# Antibody Fv design against an M48 family metallopeptidase from Atopobiaceae

Target sequence: MAGSSRCPGAPPPDEVYRAEVARRLPEVAARMERAVGARASGWQLRAMSTRWGSCTPGTGRIRINVRLAAYPPACLDYVVAHELTHLLEPGHGERFHVLLARAYPDERAIRALLRRPPHDVAATDSFPAGNTHETAAG

Starting Fv, numbered sequentially along each chain: VH: QVQLQESGGGLVNLGGSMTLSCVASGFSLKLYPMSWVRQTPEKTLELVAAIETARDEIYYPDTLKGRVTISRDNAKKTLYLQMSSLNFEDTALYYCAREDDDPDGLAYWGQGTTVTVSS VL: DIELTQSPPSLPVSLGDQVSISCRSSQSLVDSDGDTYLHWYLQKPGQSPKLVIYKASNRASGVPDRFSGSGSGTDFTLKISRVAAEDLGLYFCSQSVQPPITFGSGTKLEIK

Predicted starting complex, target first:
Amino acid sequence: MAGSSRCPGAPPPDEVYRAEVARRLPEVAARMERAVGARASGWQLRAMSTRWGSCTPGTGRIRINVRLAAYPPACLDYVVAHELTHLLEPGHGERFHVLLARAYPDERAIRALLRRPPHDVAATDSFPAGNTHETAAG
Amino acid sequence: QVQLQESGGGLVNLGGSMTLSCVASGFSLKLYPMSWVRQTPEKTLELVAAIETARDEIYYPDTLKGRVTISRDNAKKTLYLQMSSLNFEDTALYYCAREDDDPDGLAYWGQGTTVTVSS
Amino acid sequence: DIELTQSPPSLPVSLGDQVSISCRSSQSLVDSDGDTYLHWYLQKPGQSPKLVIYKASNRASGVPDRFSGSGSGTDFTLKISRVAAEDLGLYFCSQSVQPPITFGSGTKLEIK
């Protein structure tokens, strides 16, 4: 008997998500840095329970939640752009959204996906670029 | 499970060079931030070098830039620290450590390897 | 670099005492995710540092509940409610909110 038999549908270990985000992030970060017009001082991959990402004030180090690997690829793009925009604007007012729109003009669909459990959204394919504040709602 | 084992320390001459190694087991070396931290004879702890994931960003203290290099060989599961132009203040116990996110911080440390700089 | 000022540098105790160790940061250790990236390590004689408290107040696995961490922003305290022999050694606070990781200067907990 497989002692700890994996239930069908059990989520992968965070190590699997970490490997996938690590594979994707160099290209996504470079593209979004150009689109937003800001450069992070460094990147960390984290298994985060309450946030999709964060940006350290003063240094510009960005943390990205590895569990974004369970979501459609555009979700990682969005969260990276969102956190990079905080290098230019710490708040979420009008200026933040103007700056974010450089990289991600319509976050509405992505924001909706990020509010849902990952198994509910894994079957959805591509969406157009979108918007949201979901990095705080995590 | 997670284990870190440093080696390569010893006695070195003033102005010399050395390479320390840290063999990692129980995890994928490239997926975690890794650091070299040294403990001076006065027992203070100082970061010597760190390497991040994904984009391999490297951090050195300003006082060590130009004479230290951190690198890793994921196939050999080994983290390296190269130091040159060694001076007396480099005498220390050198630890390899892994930064984690649950628990957060430097959750795994090796046993250390001692470097002694002599004239 | 973020400076951490740790006090006292030495703390002589009797077993069973309640003790407190202070760590003050030159700037806030709260990141935009709302977490506080202040950690406490114990280094027992002849051993490597071991994580005791992470993110200000969370006990690492296997750490007895006589250890507690508190504080926010820039002022932090590690408290041990009844010091046992296995608690003796060198305590460090450390921050990981931004590179480079930095450490307090240490507090030696030792028998009077």
């Amino acid at each position: 008997m497989a002692g700890s038999s994996r239930c069908p549908g059990a989520p992968p270990p965070d190590e699997v998500y970490r490997a996938e985000v690590a594979r994707r992030l160099p290209e996504v970060a470079a593209r979004m840095e150009r689109a937003v017009g800001a450069r992070a001082s460094g990147w960390q991959l984290r298994a985060m329970s309450t946030r999709w990402g964060s940006c350290t004030p003063g240094t510009g180090r960005i943390r990205i939640n590895v569990r974004l690997a369970a979501y459609p690829p555009a979700c990682l793009d969005y969260v990276v752009a969102h956190e990079l925009t905080h290098l230019l604007e710490p708040g979420h007012g009008e200026r933040f959204h103007v700056l974010l729109a450089r990289a991600y003009p319509d976050e509405r669909a992505i924001r909706a996906l990020l509010r849902r459990p990952p198994h509910d959204v894994a079957a959805t394919d591509s969406f157009p670029a979108g918007n949201t504040h979901e990095t705080a709602a995590g | 499970q997670v284990q870190l084992q440093e080696s390569g320390g010893g006695l070195v001459n003033l102005g010399g060079s050395m390479t320390l190694s840290c063999v990692a087991s129980g995890f994928s070396l490239k997926l975690y931030p890794m650091s070299w931290v040294r403990q001076t004879p006065e027992k203070t702890l100082e970061l010597v070098a760190a390497i991040e994931t994904a984009r391999d960003e490297i951090y050195y203290p300003d006082t060590l830039k130009g004479r230290v290099t951190i690198s890793r060989d994921n196939a050999k599961k080994t983290l390296y620290l190269q130091m040159s132009s060694l001076n007396f203040e480099d005498t220390a116990l050198y630890y390899c450590a892994r930064e984690d996110d649950d628990p957060d911080g430097l959750a795994y440390w090796g046993q250390g390897t001692t470097v002694t700089v002599s004239s | 670099d973020i400076e951490l000022t740790q006090s006292p540098p030495s703390l002589p105790v009797s077993l069973g005492d309640q003790v407190s160790i202070s760590c003050r940061s030159s700037q806030s250790l709260v990141d935009s995710d709302g977490d506080t990236y202040l950690h406490w390590y114990l280094q027992k004689p002849g051993q490597s540092p071991k994580l005791v408290i992470y993110k200000a107040s969370n006990r690492a696995s296997g750490v007895p509940d006589r250890f507690s961490g508190s504080g926010s922003g820039t002022d932090f305290t590690l408290k041990i409610s009844r010091v046992a022999a296995e608690d003796l050694g060198l305590y460090f606070c450390s921050q990981s909110v931004q590179p480079p990781i930095t450490f307090g200067s240490g507090t030696k907990l030792e028998i009077k």

All structures and effects on binding were predicted by computation, and none was measured.

## CDR-H1, CDR-H3 and CDR-L3

The first mutant was VH D101T. In CDR-H3, the aspartate formed a salt bridge with target R18, lay against R46 and A47, and hydrogen-bonded to the A47 backbone. Predicted binding was essentially unchanged, and the starting design remained the parent sequence. Threonine hydrogen-bonded to target R18 and still touched R46, suggesting that a neutral polar group could stand in for the charge.

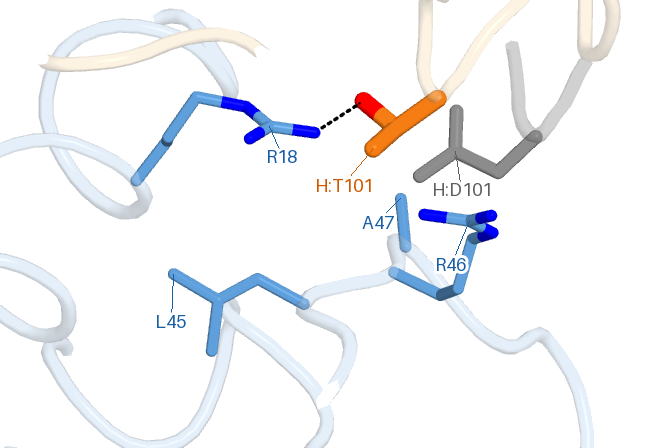
VH D101T, with the old side chain in gray, the new one in orange, and target R18, L45, R46 and A47 in blue. Here and below, any dashes link polar atoms that lie close in one sampled model; the text counts only contacts that most of the models share.

VH S28A + VL P99Y changed a CDR-H1 serine that grazed target E15 and a CDR-L3 proline that rested on target R61. The pair was predicted to weaken binding and was dropped. The alanine backbone hydrogen-bonded to target E15, and tyrosine added a hydrogen bond to R61, while VH R55 lost contact with target W43. These mixed changes did not clearly explain the loss.

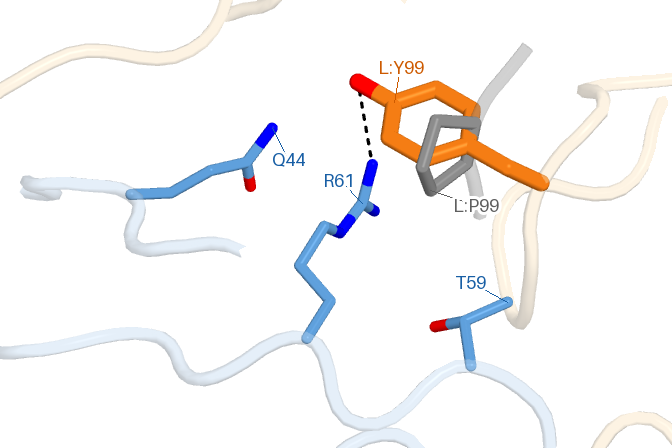
VL P99Y beside target Q44, T59 and R61.

Next came VH Y32W + VH D104G + VL V97P. The tyrosine touched target E15 and R18 and hydrogen-bonded to E15, the aspartate paired with target R46, and the valine backbone bonded to target T56. By the score, the mutant was level with the parent sequence, which stayed in place. Tryptophan kept only target R18, glycine made no lasting contact, and proline, which has no backbone NH, lost the bond to T56. New contacts from VL S32 to target P57 and VL P99 to target T59 may have compensated.

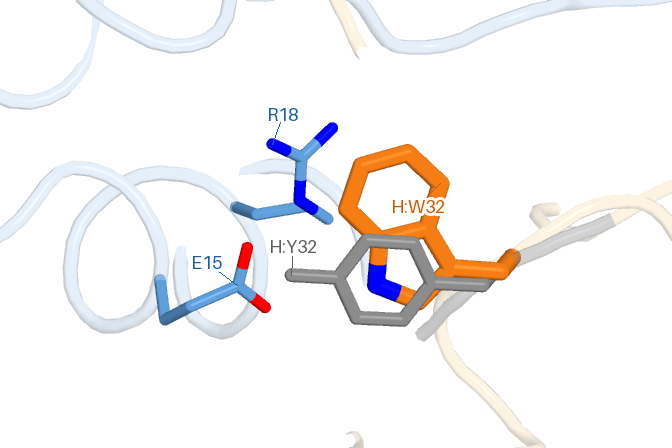
VH Y32W with target E15 and R18.

VH L31R + VH D101E replaced the CDR-H1 leucine lying against target helix residues E15, R18 and A19, and lengthened the acid paired with R18. The result was a large predicted loss, and neither substitution was kept. The Fv could not be placed reliably on the target, so no new contacts could be read. An arginine next to target R18 may have been repelled, but the two substitutions were not separated.

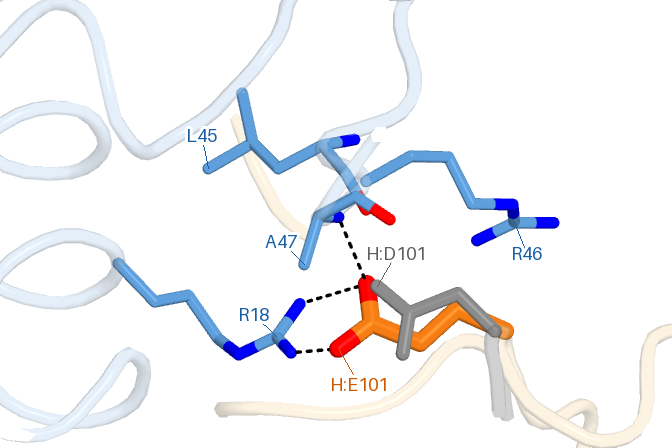
VH D101E near target R18, L45, R46 and A47.

## CDR-H2 and CDR-L1

In VH R55F + VL D33H, the outgoing CDR-H2 arginine touched target P26, A29 and W43 and formed a salt bridge with E33. The CDR-L1 aspartate touched target M48, R51 and S54, with a backbone hydrogen bond to R51. This mutant was predicted to stabilize the complex and became the parent sequence. Phenylalanine settled against target L25, P26 and W43, a nonpolar patch that probably suited its ring. Histidine kept the bond to target R51 and added one to the G53 backbone. Nearby in CDR-H2, VH E57 and VH Y59 gained polar contacts with target R61.

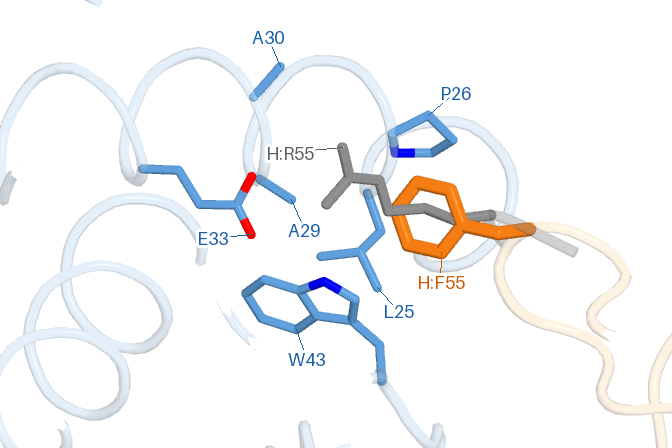
VH R55F among target L25, P26, A29, A30, E33 and W43.

VH S28T + VH D104A + VL S32N touched three loops. In the new parent sequence, VH S28 met target E15 and bonded to it through its own backbone, VH D104 paired with target R46, and VL S32 bonded to the target C55 backbone and touched H86. The combination was superior by the score and was carried forward. Threonine added a side-chain hydrogen bond to target E15, and asparagine preserved the bonds to C55. Alanine gave up target R46, but VH E52 took over as a salt-bridge partner. No single substitution could be credited.

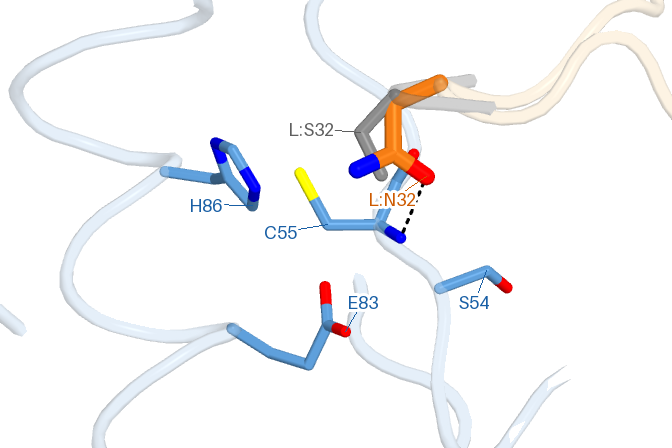
VL S32N with target S54, C55, E83 and H86.

VH F55Y + VL N32K added a hydroxyl to the ring on target L25, P26 and W43, and replaced the asparagine bonded to target C55. Binding was predicted to weaken sharply, so the parent sequence stood. Tyrosine lost target L25. Lysine reached target P57, H86 and P90 but kept only the backbone-to-backbone bond with C55. Either a hydroxyl in a nonpolar patch or the missing side-chain hydrogen bond could have been costly.

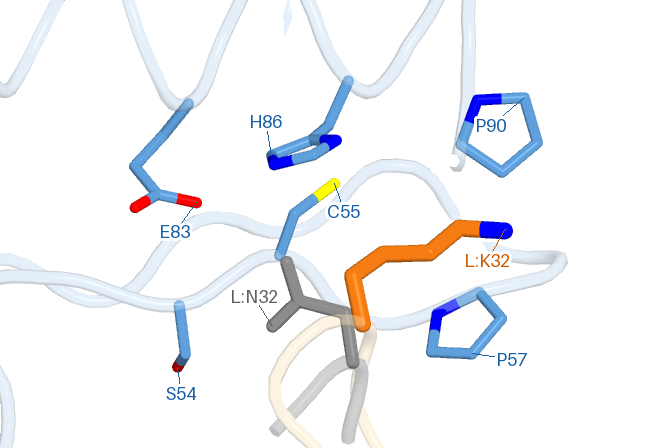
VL N32K alongside target S54, C55, P57, E83, H86 and P90.

VH F55I + VL P99I put isoleucine in place of both that phenylalanine and the proline on target R61. The mutant was inferior by the score and was set aside. VL I99 still met target R61, whereas VH I55 touched target P26 and W43 without reaching L25. The smaller, branched side chain may have covered the patch less well, although removing the proline could also have mattered.

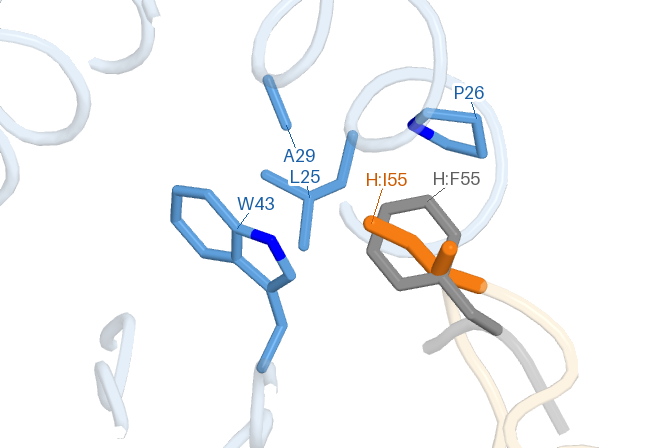
VH F55I facing target L25, P26, A29 and W43.

## Around target W43 and R46

VH E52N + VH E99Y exchanged two glutamates, in CDR-H2 and CDR-H3, that each formed a salt bridge with target R46. It was predicted to destabilize the complex greatly and was not retained. Asparagine bonded to the target W43 backbone, and tyrosine lay against R46. Both salt bridges were gone, which suggested that this arginine needed an opposite charge more than added surface contact.

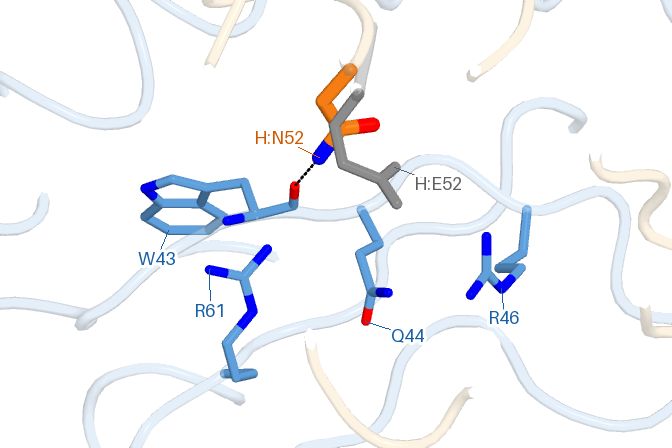
VH E52N with target W43, Q44, R46 and R61.

VH F55M + VH E99D + VL P99Q altered the ring on the target's nonpolar patch, a glutamate paired with target R46, and the proline on target R61. Together they gave a predicted loss, leaving the parent sequence unchanged. Methionine touched the same residues as phenylalanine, aspartate kept the salt bridge and bonded to target Q44, and glutamine only brushed R61. VH E52 switched from target R46 to R61, and VH T28 lost its backbone bond to target E15. The cause could not be assigned to one substitution.

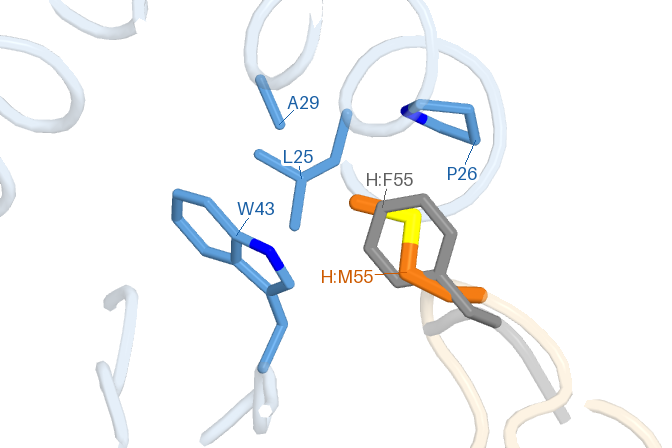
VH F55M beside target L25, P26, A29 and W43.

VH F55R alone restored the starting residue where phenylalanine contacted target L25, P26 and W43. The reversion was predicted to weaken binding, and phenylalanine stayed. Arginine regained the salt bridge with target E33 and touched W43, but left L25 and P26, while VH E52 lost its pairing with target R46. Covering the nonpolar patch appeared to be worth more than a charge pair beside it.

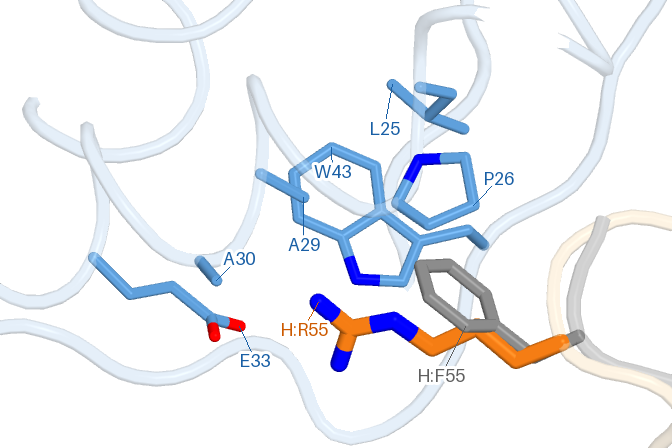
VH F55R among target L25, P26, A29, A30, E33 and W43.

VH E99D, now by itself, shortened the CDR-H3 acid paired with target R46 by one methylene. It was predicted to strengthen binding and entered the parent sequence. The salt bridge persisted, VH P33 came against target R46, and VH E52 met target Q44. VH D100 also replaced VH D101 as the partner of target R18. The shorter acid probably let neighboring loops sit closer. This result pointed to VH F55M, VL P99Q or both as the source of the earlier triple mutant's loss.

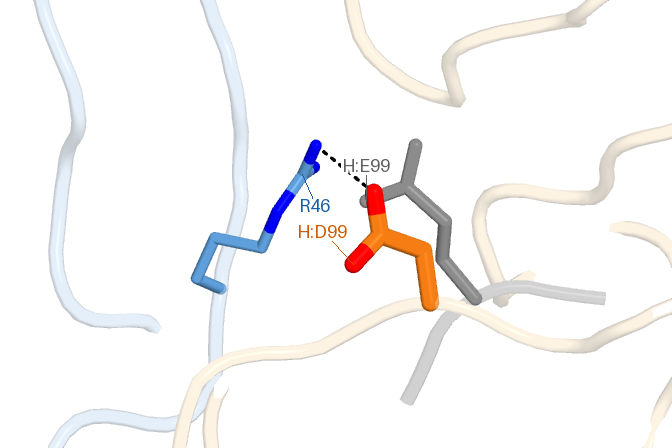
VH E99D and target R46.

## Loops facing target R18 and the L45 to C55 stretch

VH L31A trimmed the leucine that spanned target E15, R18 and A19. The mutant was far inferior by the score and was discarded. Alanine reached only target E15, and more distant contacts also disappeared, including the VH E57 salt bridge with target R61 and the VH D102 backbone bond with target A47. The leucine's bulk against the helix likely helped seat the rest of VH.

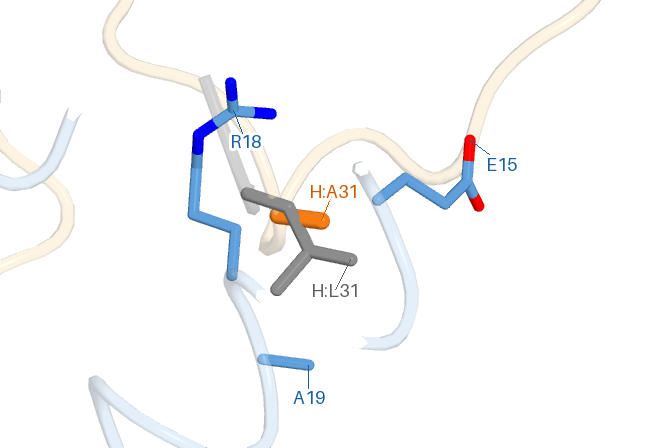
VH L31A next to target E15, R18 and A19.

VH P33A + VH D102I replaced the proline against target R46 and a CDR-H3 aspartate that paired with target R67 and shared a backbone hydrogen bond with A47. The complex was predicted to be destabilized, and the parent sequence was kept. Alanine scarcely reached target R46. Isoleucine lay along target A47, M48 and S49 but made neither polar interaction, so the added nonpolar contact apparently did not repay what the pair had removed.

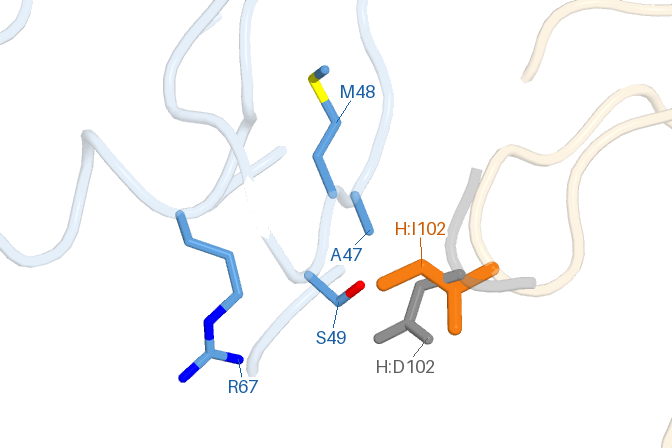
VH D102I with target A47, M48, S49 and R67.

VH Y32D + VL N32Y changed the tyrosine on target E15 and R18, along with the asparagine that by then touched target S54 and hydrogen-bonded to both C55 and E83. A predicted loss followed, and neither was adopted. Aspartate made only glancing contact with target R18, and neighboring VH L31 came away from the helix. The new VL tyrosine touched target P57, H86 and P90, much as lysine had, but lacked asparagine's side-chain hydrogen bonds. Either site could have accounted for the result.

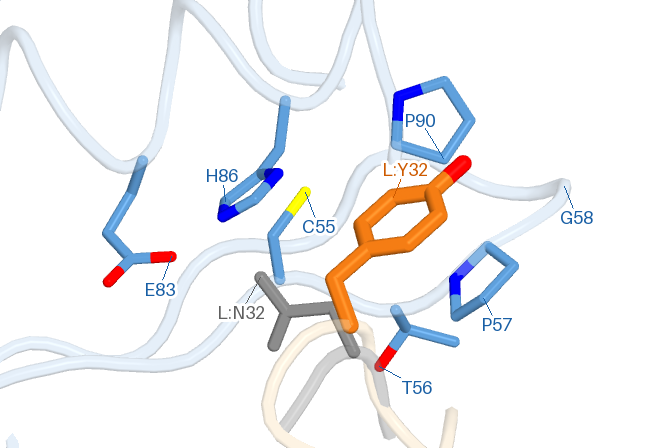
VL N32Y amid target C55, T56, P57, G58, E83, H86 and P90.

VH T53N replaced a CDR-H2 threonine in marginal contact with target L45. It was predicted to weaken binding and was not carried forward. Asparagine lay against target L45 and bonded to its backbone, but VH A54 lost that residue, and both VH P33 and VH E52 lost contacts with target R46. The new hydrogen bond seemed to come at the expense of a more favorable arrangement around the arginine.

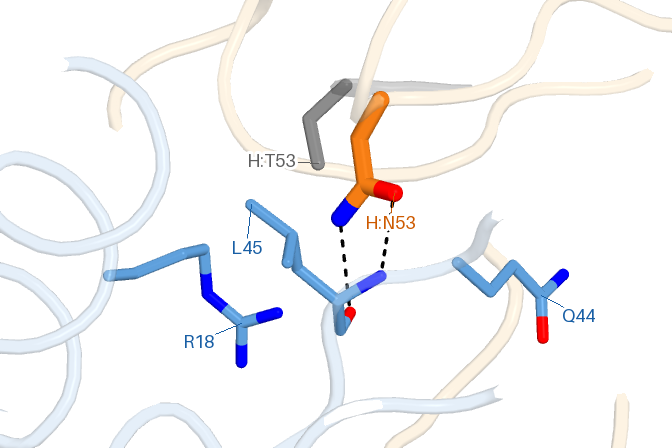
VH T53N near target R18, Q44 and L45.

## The whole interface

The best design carried VH S28T + R55F + E99D + D104A and VL S32N + D33H. It was far superior to the starting design by the score, and its interface was predicted with confidence.

Final Fv: VH: QVQLQESGGGLVNLGGSMTLSCVASGFTLKLYPMSWVRQTPEKTLELVAAIETAFDEIYYPDTLKGRVTISRDNAKKTLYLQMSSLNFEDTALYYCARDDDDPAGLAYWGQGTTVTVSS VL: DIELTQSPPSLPVSLGDQVSISCRSSQSLVDNHGDTYLHWYLQKPGQSPKLVIYKASNRASGVPDRFSGSGSGTDFTLKISRVAAEDLGLYFCSQSVQPPITFGSGTKLEIK

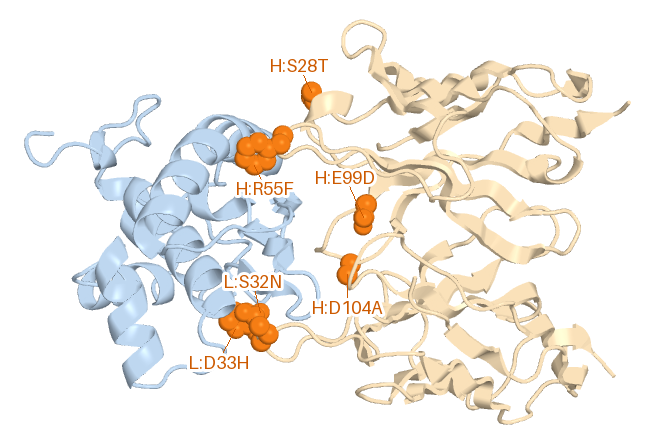
The final complex, with the target in pale blue, the Fv in pale orange, and side chains that differ from the start as orange spheres.

The predictions favored two nonpolar anchors, each supported by a single substitution: leucine at VH 31 against target E15, R18 and A19, and phenylalanine at VH 55 on target L25, P26 and W43. They also favored acids facing the target's arginines, especially a short aspartate at VH 99 and a glutamate at VH 52 around target R46. VH E57, D100 and D102 paired with target R61, R18 and R67, respectively, whereas the acids at VH 101 and 104 appeared dispensable.

On evidence from combined substitutions only, the favored designs had hydrogen-bonding threonine and tyrosine at VH 28 and 32 for target E15, asparagine and histidine at VL 32 and 33 for the target's G53 to C55 backbone and E83, and proline at VL 99 against target R61.

The predictions argued against shrinking VH L31, returning arginine to VH 55, neutralizing both acids at target R46, or placing asparagine at VH 53, and less directly against long or bulky side chains at VL 32. An added local contact was often no predicted gain when it displaced established contacts nearby.